# Fitting a nanobody to an EAL domain surface

A surface that mixes leucine, proline and tyrosine with lysines and acidic side chains poses an awkward chemical problem. A binder has to cover the nonpolar parts while leaving each nearby polar group either a partner or access to water. Here the surface belonged to an EAL domain-containing protein from Paeniclostridium sordellii, and the binder was a 125-residue nanobody. All structures and outcomes below were computed, with no binding measurements behind them.

Target sequence: MIMRKESIKCLNILYQPKVNLKNKKITSLEALSRFKDEKGTLLNTEEVINLAKSVEEKRQLTTSVLNIVIKDLSKMELELDKLILISVNITSIEIECDDFEVWINKIFSNGNLKYIPYIEFELSEKNKIENSLNMKRKIKFLKNKGFKVSFDDVGSGFNKVDIIDKYNMDLIKMDKSLIKDIKNNKKLIDMICKTAKEKGFEVVAEGIEDMETYMILKNLNCELGQGFYFHKPNSFQNILKLLA

Starting nanobody: EVQLVESGGGVVQPGGSLRLSCAASGFTVSTNRMYWYRQAAGIERELIAYITTEGGTVYVDSVKGRFTISRDNSENTMYLQMNSLRAEDTGLYYCARLPPFTYSRGNYDDYYPHWGQGTLVTVSS

The two are predicted to dock like this:
């Protein structure tokens, strides 16, 4: 199948910064997978990910991403004498499998333990959670080891924020549709961000593509943002220059 | 001012035990991630154990089952109980504090550990 070791060697990572909206300073990164074939041609990312159907195939991809991210954190530490939080996308079926803890402990053992505080696992709302009690236990395991855990594509409304309390997430990313129609969503966005502050978790506004959207968010209680207005996904080398 | 002072090192026979202390000032141990590192001669410091703000404890394979990290919030002190000591456990032991991450802070001191001075442990026959 396509998820062979040789496919993993063609994996490249780009990083997209998240910024503090008050001062535009970079505060964390998102790792974004890019895939190339044997000729070096860029493949469609969604198509490659969709070919990984089994838990083992999905874990091969996630393991490859984590190994690259750990290596890049090591290089950043050497070159800049500092480290930054990097989020890595993961699916619910990878987490819910019985041997999840064994798999994570294998990747993050011995010399790799020091990087745990700089890893955030980002779970998409699109992923179906089959057993909420099992997921709670798995997330507690991650947080007890020192990982950050976030939930992506959280939709509108207060009832969706309550899902974050259910799993004790560290951060949520607001759905792009709220930000795209920001003029009609200002009160809702402000209320979500105030609620998050009261409950002790963070919110990122994503999909910020222009100055008008940024200025509106800056005047609300939203503290973090991501989008092409600030930074597109960048190579690791360019990230080092931005952080220097 | 952040300070970390290690104590409790000494000379011990193989199979023996020591208890290391890390007295902290300028911050609260229970709200920070606290680490034990060791450095053998000619080798870089290696992480050996830590305790998270959630109360989780994590150990490298070489010390798991023999070492126990703990903290005493009333004394603002972290401990490392070392049992069944081996010659390869010889080295300078450091405690370290990693400041709590916040998503809104800039890039300066958020990701840089604060170190103690170290305490020497020698395991020899």
């Amino acid at each position: 199948m396509i998820m062979r070791k040789e496919s993993i060697k063609c994996l490249n990572i780009l990083y997209q910064p998240k910024v503090n909206l008050k001062n535009k300073k970079i505060t964390s990164l998102e790792a974004l997978s890019r895939f190339k074939d044997e000729k070096g041609t860029l493949l469609n990312t969604e198509e490659v990910i969709n070919l990984a159907k089994s838990v083992e195939e999905k874990r091969q991809l996630t393991t490859s991403v984590l190994n690259i991210v750990i290596k890049d954190l090591s290089k950043m530490e050497l070159e800049l004498d500092k480290l930054i939080l990097i989020s890595v996308n993961i699916t619910s079926i990878e987490i819910e499998c019985d041997d999840f803890e064994v798999w994570i402990n294998k990747i993050f053992s011995n010399g790799n333990l020091k990087y745990i505080p700089y890893i955030e696992f980002e779970l998409s709302e699109k992923n179906k959670i089959e057993n909420s009690l099992n997921m709670k236990r798995k997330i507690k395991f991650l947080k007890n080891k020192g990982f950050k855990v976030s939930f992506d594509d959280v939709g509108s409304g207060f009832n969706k924020v309550d899902i974050i309390d259910k799993y004790n997430m560290d951060l949520i990313k607001m759905d792009k549709s709220l930000i795209k129609d920001i003029k009609n969503n200002k009160k809702l966005i402000d209320m979500i961000c105030k609620t998050a502050k009261e409950k002790g978790f963070e919110v990122v506004a994503e999909g910020i593509e222009d100055m008008e959207t940024y200025m509106i968010l800056k005047n609300l209680n939203c503290e973090l943002g991501q989008g092409f207005y600030f930074h597109k996904p960048n190579s690791f080398q360019n990230i080092l220059k931005l952080l220097a | 001012e952040v300070q970390l002072v290690e104590s409790g090192g000494g000379v011990v026979q193989p199979g023996g035990s020591l208890r290391l202390s890390c007295a902290a000032s300028g911050f609260t141990v229970s709200t920070n991630r606290m680490y034990w590192y060791r450095q053998a001669a000619g080798i870089e410091r290696e992480l050996i154990a830590y305790i998270t703000t959630e109360g989780g404890t994590v150990y490298v394979d070489s010390v798991k089952g023999r070492f126990t990290i703990s903290r005493d919030n009333s004394e603002n002190t972290m401990y490392l109980q070392m049992n069944s000591l081996r010659a390869e456990d010889t080295g300078l032991y450091y405690c370290a504090r990693l400041p709590p991450f916040t998503y809104s802070r800039g890039n300066y001191d958020d990701y840089y550990p604060h170190w103690g001075q170290g305490t020497l442990v020698t395991v020899s026959s």

Numbering runs sequentially along each chain and follows no antibody scheme. In the starting model, the nanobody's CDR2 and framework lay against target residues N110, L113, K114 and K143 to K145, while CDR3 reached from target P117 and Y118 across to a group of strands. Each variant was compared with the template, meaning the best design up to that point.

## The aromatic side chains of CDR3

The first swap, Y111D, was predicted to be strongly damaging. Binder Y111 had rested against target L83 and Y118, with a hydrogen bond from its backbone to Y118. Aspartate held no consistent contact, and a new one between binder V60 and target L113 did not compensate. A short, charged side chain probably could not cover these neighbours as the ring had.

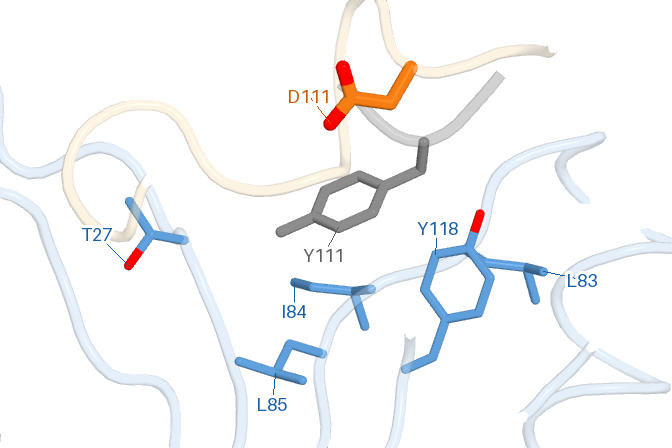
Y111D near target L83, I84, L85 and Y118, with the old side chain in gray, the new one in orange and target residues in blue. Throughout, dashed lines are the polar contacts of just the one model drawn; the description keeps to bonds found in a majority of the models.

Y111E also came out as severely damaging in the prediction. The nanobody could no longer be placed reliably on the target, so there were no new contacts to interpret. Since glutamate is one carbon longer than aspartate, a little extra reach apparently could not make an acid suit this position.

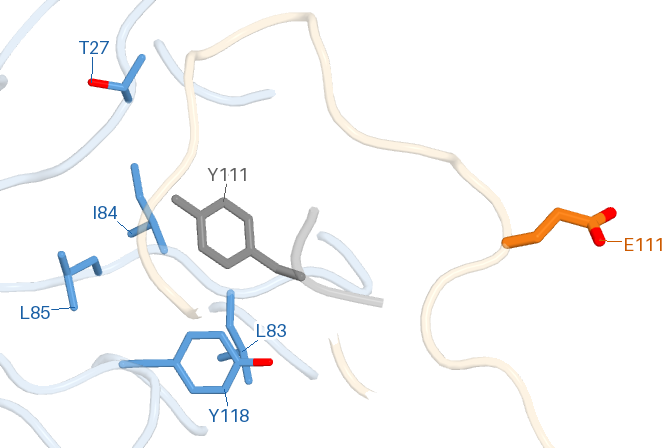
Y111E laid onto the earlier design's pose, with target L83, I84, L85 and Y118.

The next variant, Y103K, was predicted to do heavy damage. Binder Y103 had lain among target L85, E120, L171, E202 and L224, hydrogen bonding to E120 through its hydroxyl and to T27 through its backbone. Lysine might seem a natural partner for two glutamates, but it made only a backbone hydrogen bond to E202.

The nanobody also shifted. Its F101 and N107 found new contacts, while its S104 lost a bond to target N20 and its Y111 stopped packing against target Y118. The site probably needed the ring's broad surface against its leucines more than it needed a positive charge.

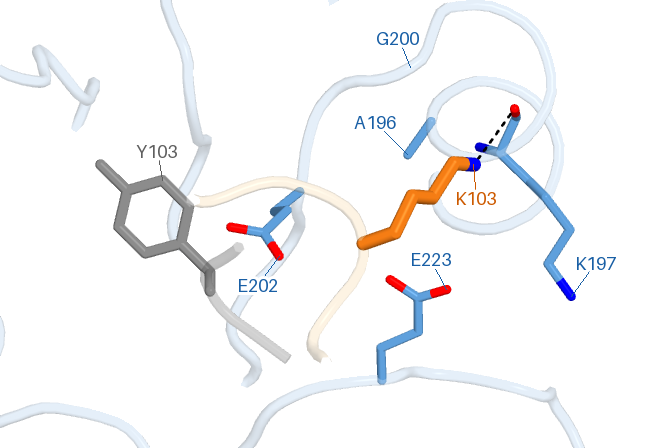
Y103K with the old binder laid onto the new pose, showing target K197, E202 and E223.

F101W was predicted to be damaging, though less so than the preceding swaps. Tryptophan touched the same target residues as phenylalanine, L85 and K148, and binder Y108 even gained a hydrogen bond to the backbone of target L243. These contacts did not explain the loss, although the larger ring may have fitted less comfortably. The starting design remained the template.

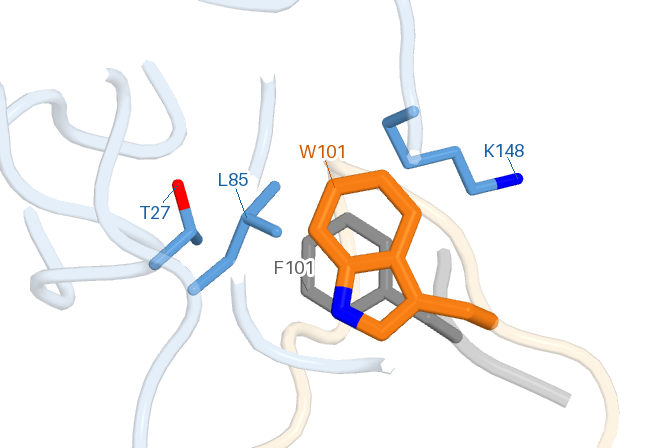
F101W beside target T27, L85 and K148.

## CDR2 and the span of CDR3

Together, T57K and S104A were predicted to be advantageous, and both entered the template. Binder position 57, in CDR2, had no lasting target contact as either threonine or lysine. Position 104 bonded to target N20 through its backbone, so the bond survived removal of the serine hydroxyl. Elsewhere, binder Y111 lost its packing against target Y118. Nothing in these contacts accounted for the gain, and neither swap could be credited alone.

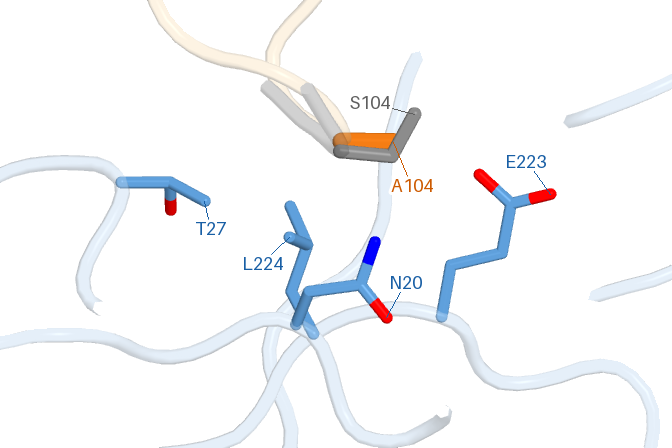
S104A with target N20, T27, E223 and L224.

Pairing Y103H with R105L was strongly damaging by prediction. Histidine still touched target L85, E202 and L224, but it gave up tyrosine's contacts with D170 and L171 and the hydrogen bonds to E120 and T27. New backbone bonds to target E202 and K148 did not rescue the variant. Binder position 105 stayed marginal, grazing target T27 as arginine and N20 as leucine. The smaller ring at 103 was therefore the likelier cause, though the swaps were not separated.

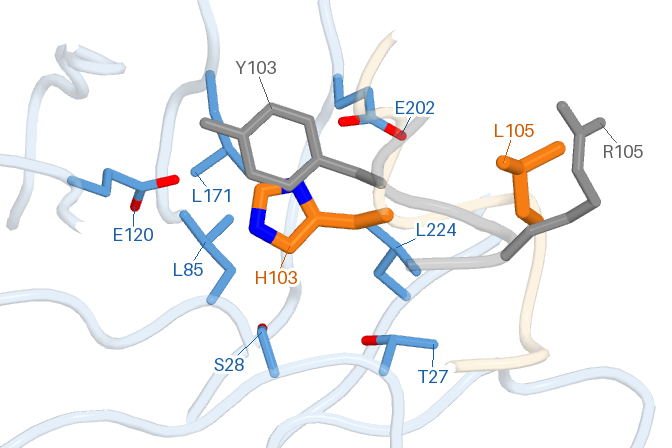
Y103H and R105L among target T27, L85, E120, L171, E202 and L224.

The double swap Y103E and Y111E was predicted to be very damaging. In the template, binder Y103 had occupied its site among the strands, and Y111 had leaned on target K82 and L83. With both rings gone, no dependable binding arrangement emerged. An acid at 103 could plausibly be repelled by target E120, D170 and E202, but Y111E alone had already caused a similar failure.

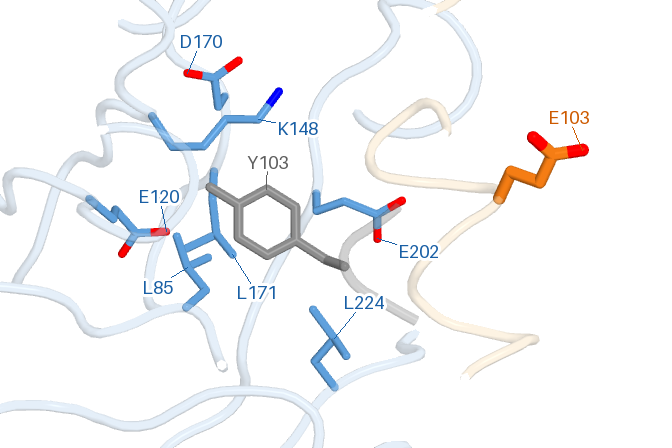
Y103E laid onto the earlier design's pose, with target L85, E120, D170, L171 and E202.

For G56T with Y111L, the prediction was again one of severe damage. Binder G56 had only brushed target N144, whereas threonine packed against it and hydrogen bonded to its backbone. However, binder T52 lost its own bond to that backbone, so one bond merely replaced another. Leucine at 111 made a backbone bond to target Y118 but lacked tyrosine's packing against K82 and L83. This suggested that hydrophobicity alone was insufficient at 111, although G56T may have shared the blame.

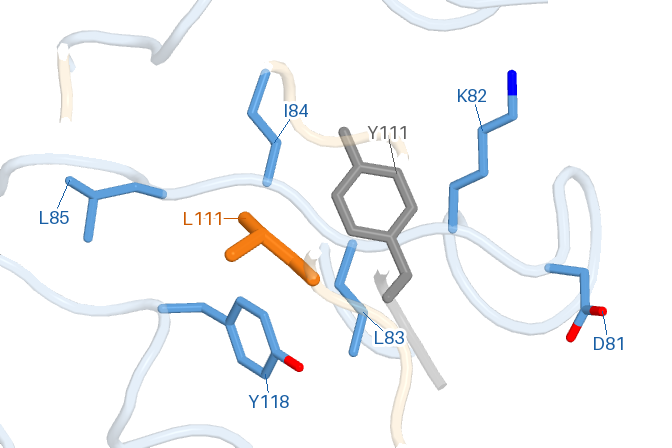
Y111L near target K82, L83 and Y118.

## The surface around target P117 and the neighbouring loops

In CDR1, Y35R was predicted to be highly damaging. The tyrosine had made only glancing contact with target P117. Arginine formed a salt bridge with target D81 and hydrogen bonds to the backbones of L80 and D81, but the nanobody sat in a different pose, with the new positive charge close to target K82. That repulsion, or the loss of the original arrangement, may have outweighed the attractive local bonds.

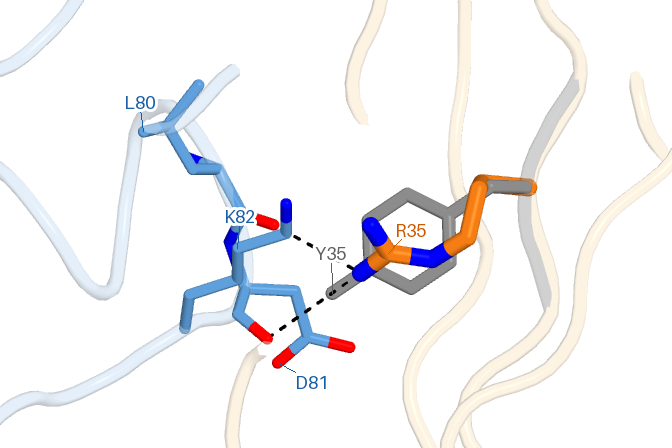
Y35R with the old binder laid onto the new pose, showing target L80, D81 and K82.

Shortening a CDR3 side chain with L98V was predicted to be damaging. Leucine had packed against target P117, while valine made no persistent contact. Valine is a carbon shorter and branches closer to the backbone, so it probably fell short of the proline ring.

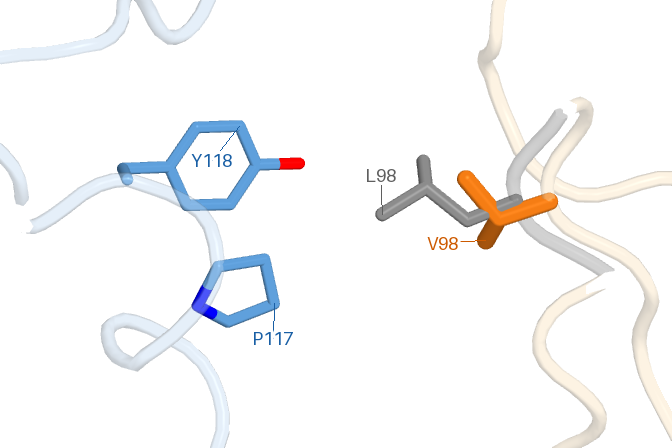
L98V beside target P117 and Y118.

The combination of A104S and Y108D was predicted to be tolerated, with essentially no change, and the template was kept. Restored serine made the same backbone bond to target N20. Binder Y108 had skimmed target K25, I26, K82 and L83, and aspartate skimmed only K25. Meanwhile, binder N107 gained contact with target I84, and binder L98 lost contact with target P117. A lightly engaged tyrosine thus seemed easier to replace than a well-packed one, though opposing effects of the two swaps could have cancelled.

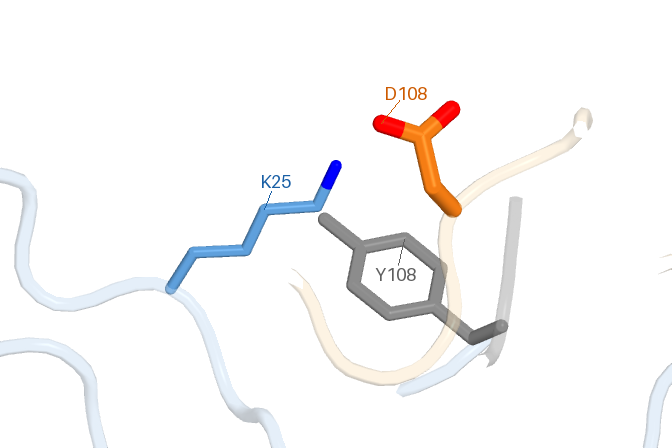
Y108D with the old binder laid onto the new pose, showing target K25.

Back in CDR1, Y35L was predicted to be advantageous and was carried into the template. Leucine lost tyrosine's faint touch on target P117 and had no stable target contact of its own. The new interactions appeared elsewhere: binder R33 packed against target G146 and bonded to its backbone, and binder Y111 bonded to the backbone of target P117. A smaller, neutral residue may have let these side chains settle against the target, whereas the long, charged arginine had favored another pose.

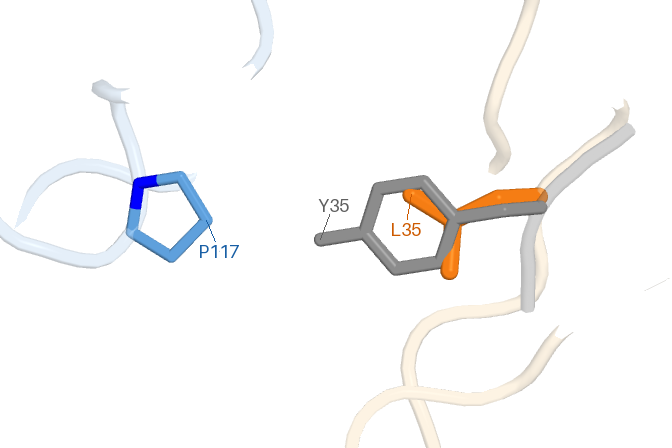
Y35L with target P117.

## The C-terminal end of CDR3

The binder swap P113F was predicted to be severely damaging. Proline had scarcely touched target Y118, yet with phenylalanine the model found no trustworthy placement for the nanobody. So slight a contact could hardly explain the result. Proline restricts backbone geometry and may have held CDR3 in shape, or the bulky replacement may have lacked room.

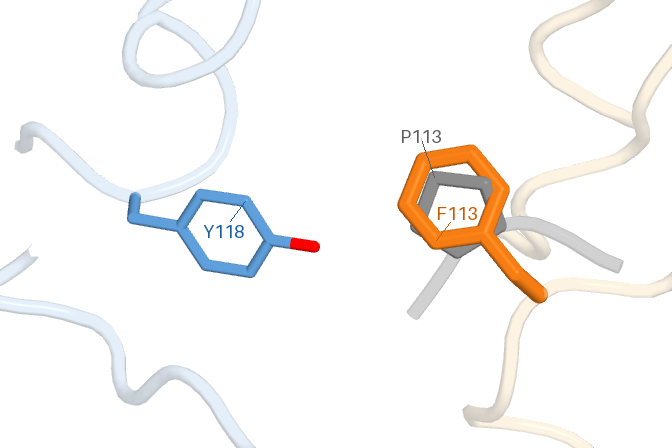
P113F laid onto the earlier design's pose, with target Y118.

Next door, Y112K came out as advantageous in the prediction and joined the template. Just before this swap, binder Y112 had hydrogen bonded to target E77 and packed against E77 and L83. Lysine exchanged those contacts for a salt bridge with target D81 and a hydrogen bond to its backbone, while binder E54 picked up contact with target K143. A flexible, positively charged side chain probably suited this acidic loop position because it could engage both the carboxylate and a backbone carbonyl.

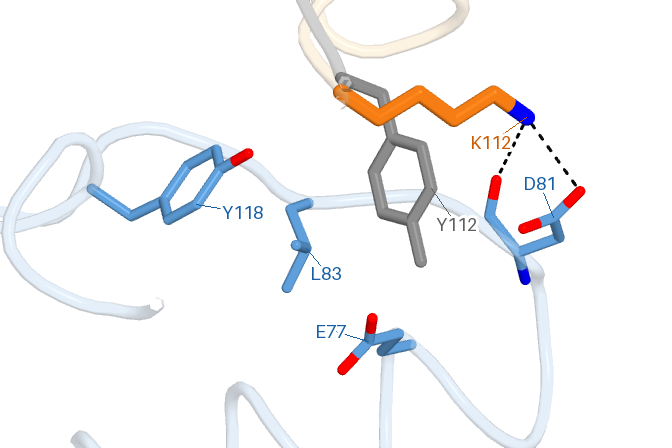
Y112K among target E77, D81, L83 and Y118.

## The whole interface

The best design overall carried Y35L, T57K, S104A and Y112K. It was predicted to be far better than the starting nanobody, and its interface was modelled with confidence.

Final nanobody: EVQLVESGGGVVQPGGSLRLSCAASGFTVSTNRMLWYRQAAGIERELIAYITTEGGKVYVDSVKGRFTISRDNSENTMYLQMNSLRAEDTGLYYCARLPPFTYARGNYDDYKPHWGQGTLVTVSS

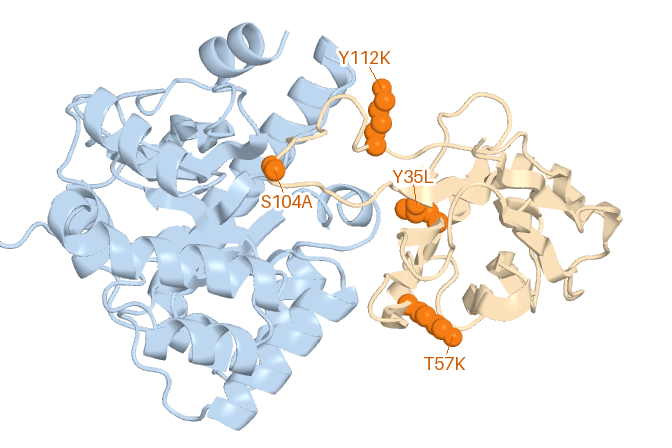
The final complex, with the target in pale blue, the binder in pale orange and side chains that differ from the start as orange spheres.

The predictions favored an interface carried by CDR3, with two tyrosines that combined packing and hydrogen bonding. Binder Y103 lay against target L85 and L171 while bonding to E120, and binder Y111 covered target P117 and Y118. In support, phenylalanine was preferred to tryptophan at binder position 101, and leucine to valine at 98. Binder Y50, T52 and D61 had the same hydrogen bonds to target K145, N144 and N110, respectively, at the start and finish, but were never varied.

Around that core, the models favored lysine at binder position 112 facing target D81, and a modest, neutral side chain such as leucine at 35. K57 and A104 were favored only as a pair. The predictions argued against acids at 111, giving up the tyrosine at 103, arginine at 35 and phenylalanine in place of the proline at 113. On this surface, a new polar contact appeared worthwhile only when the existing packing and pose survived it.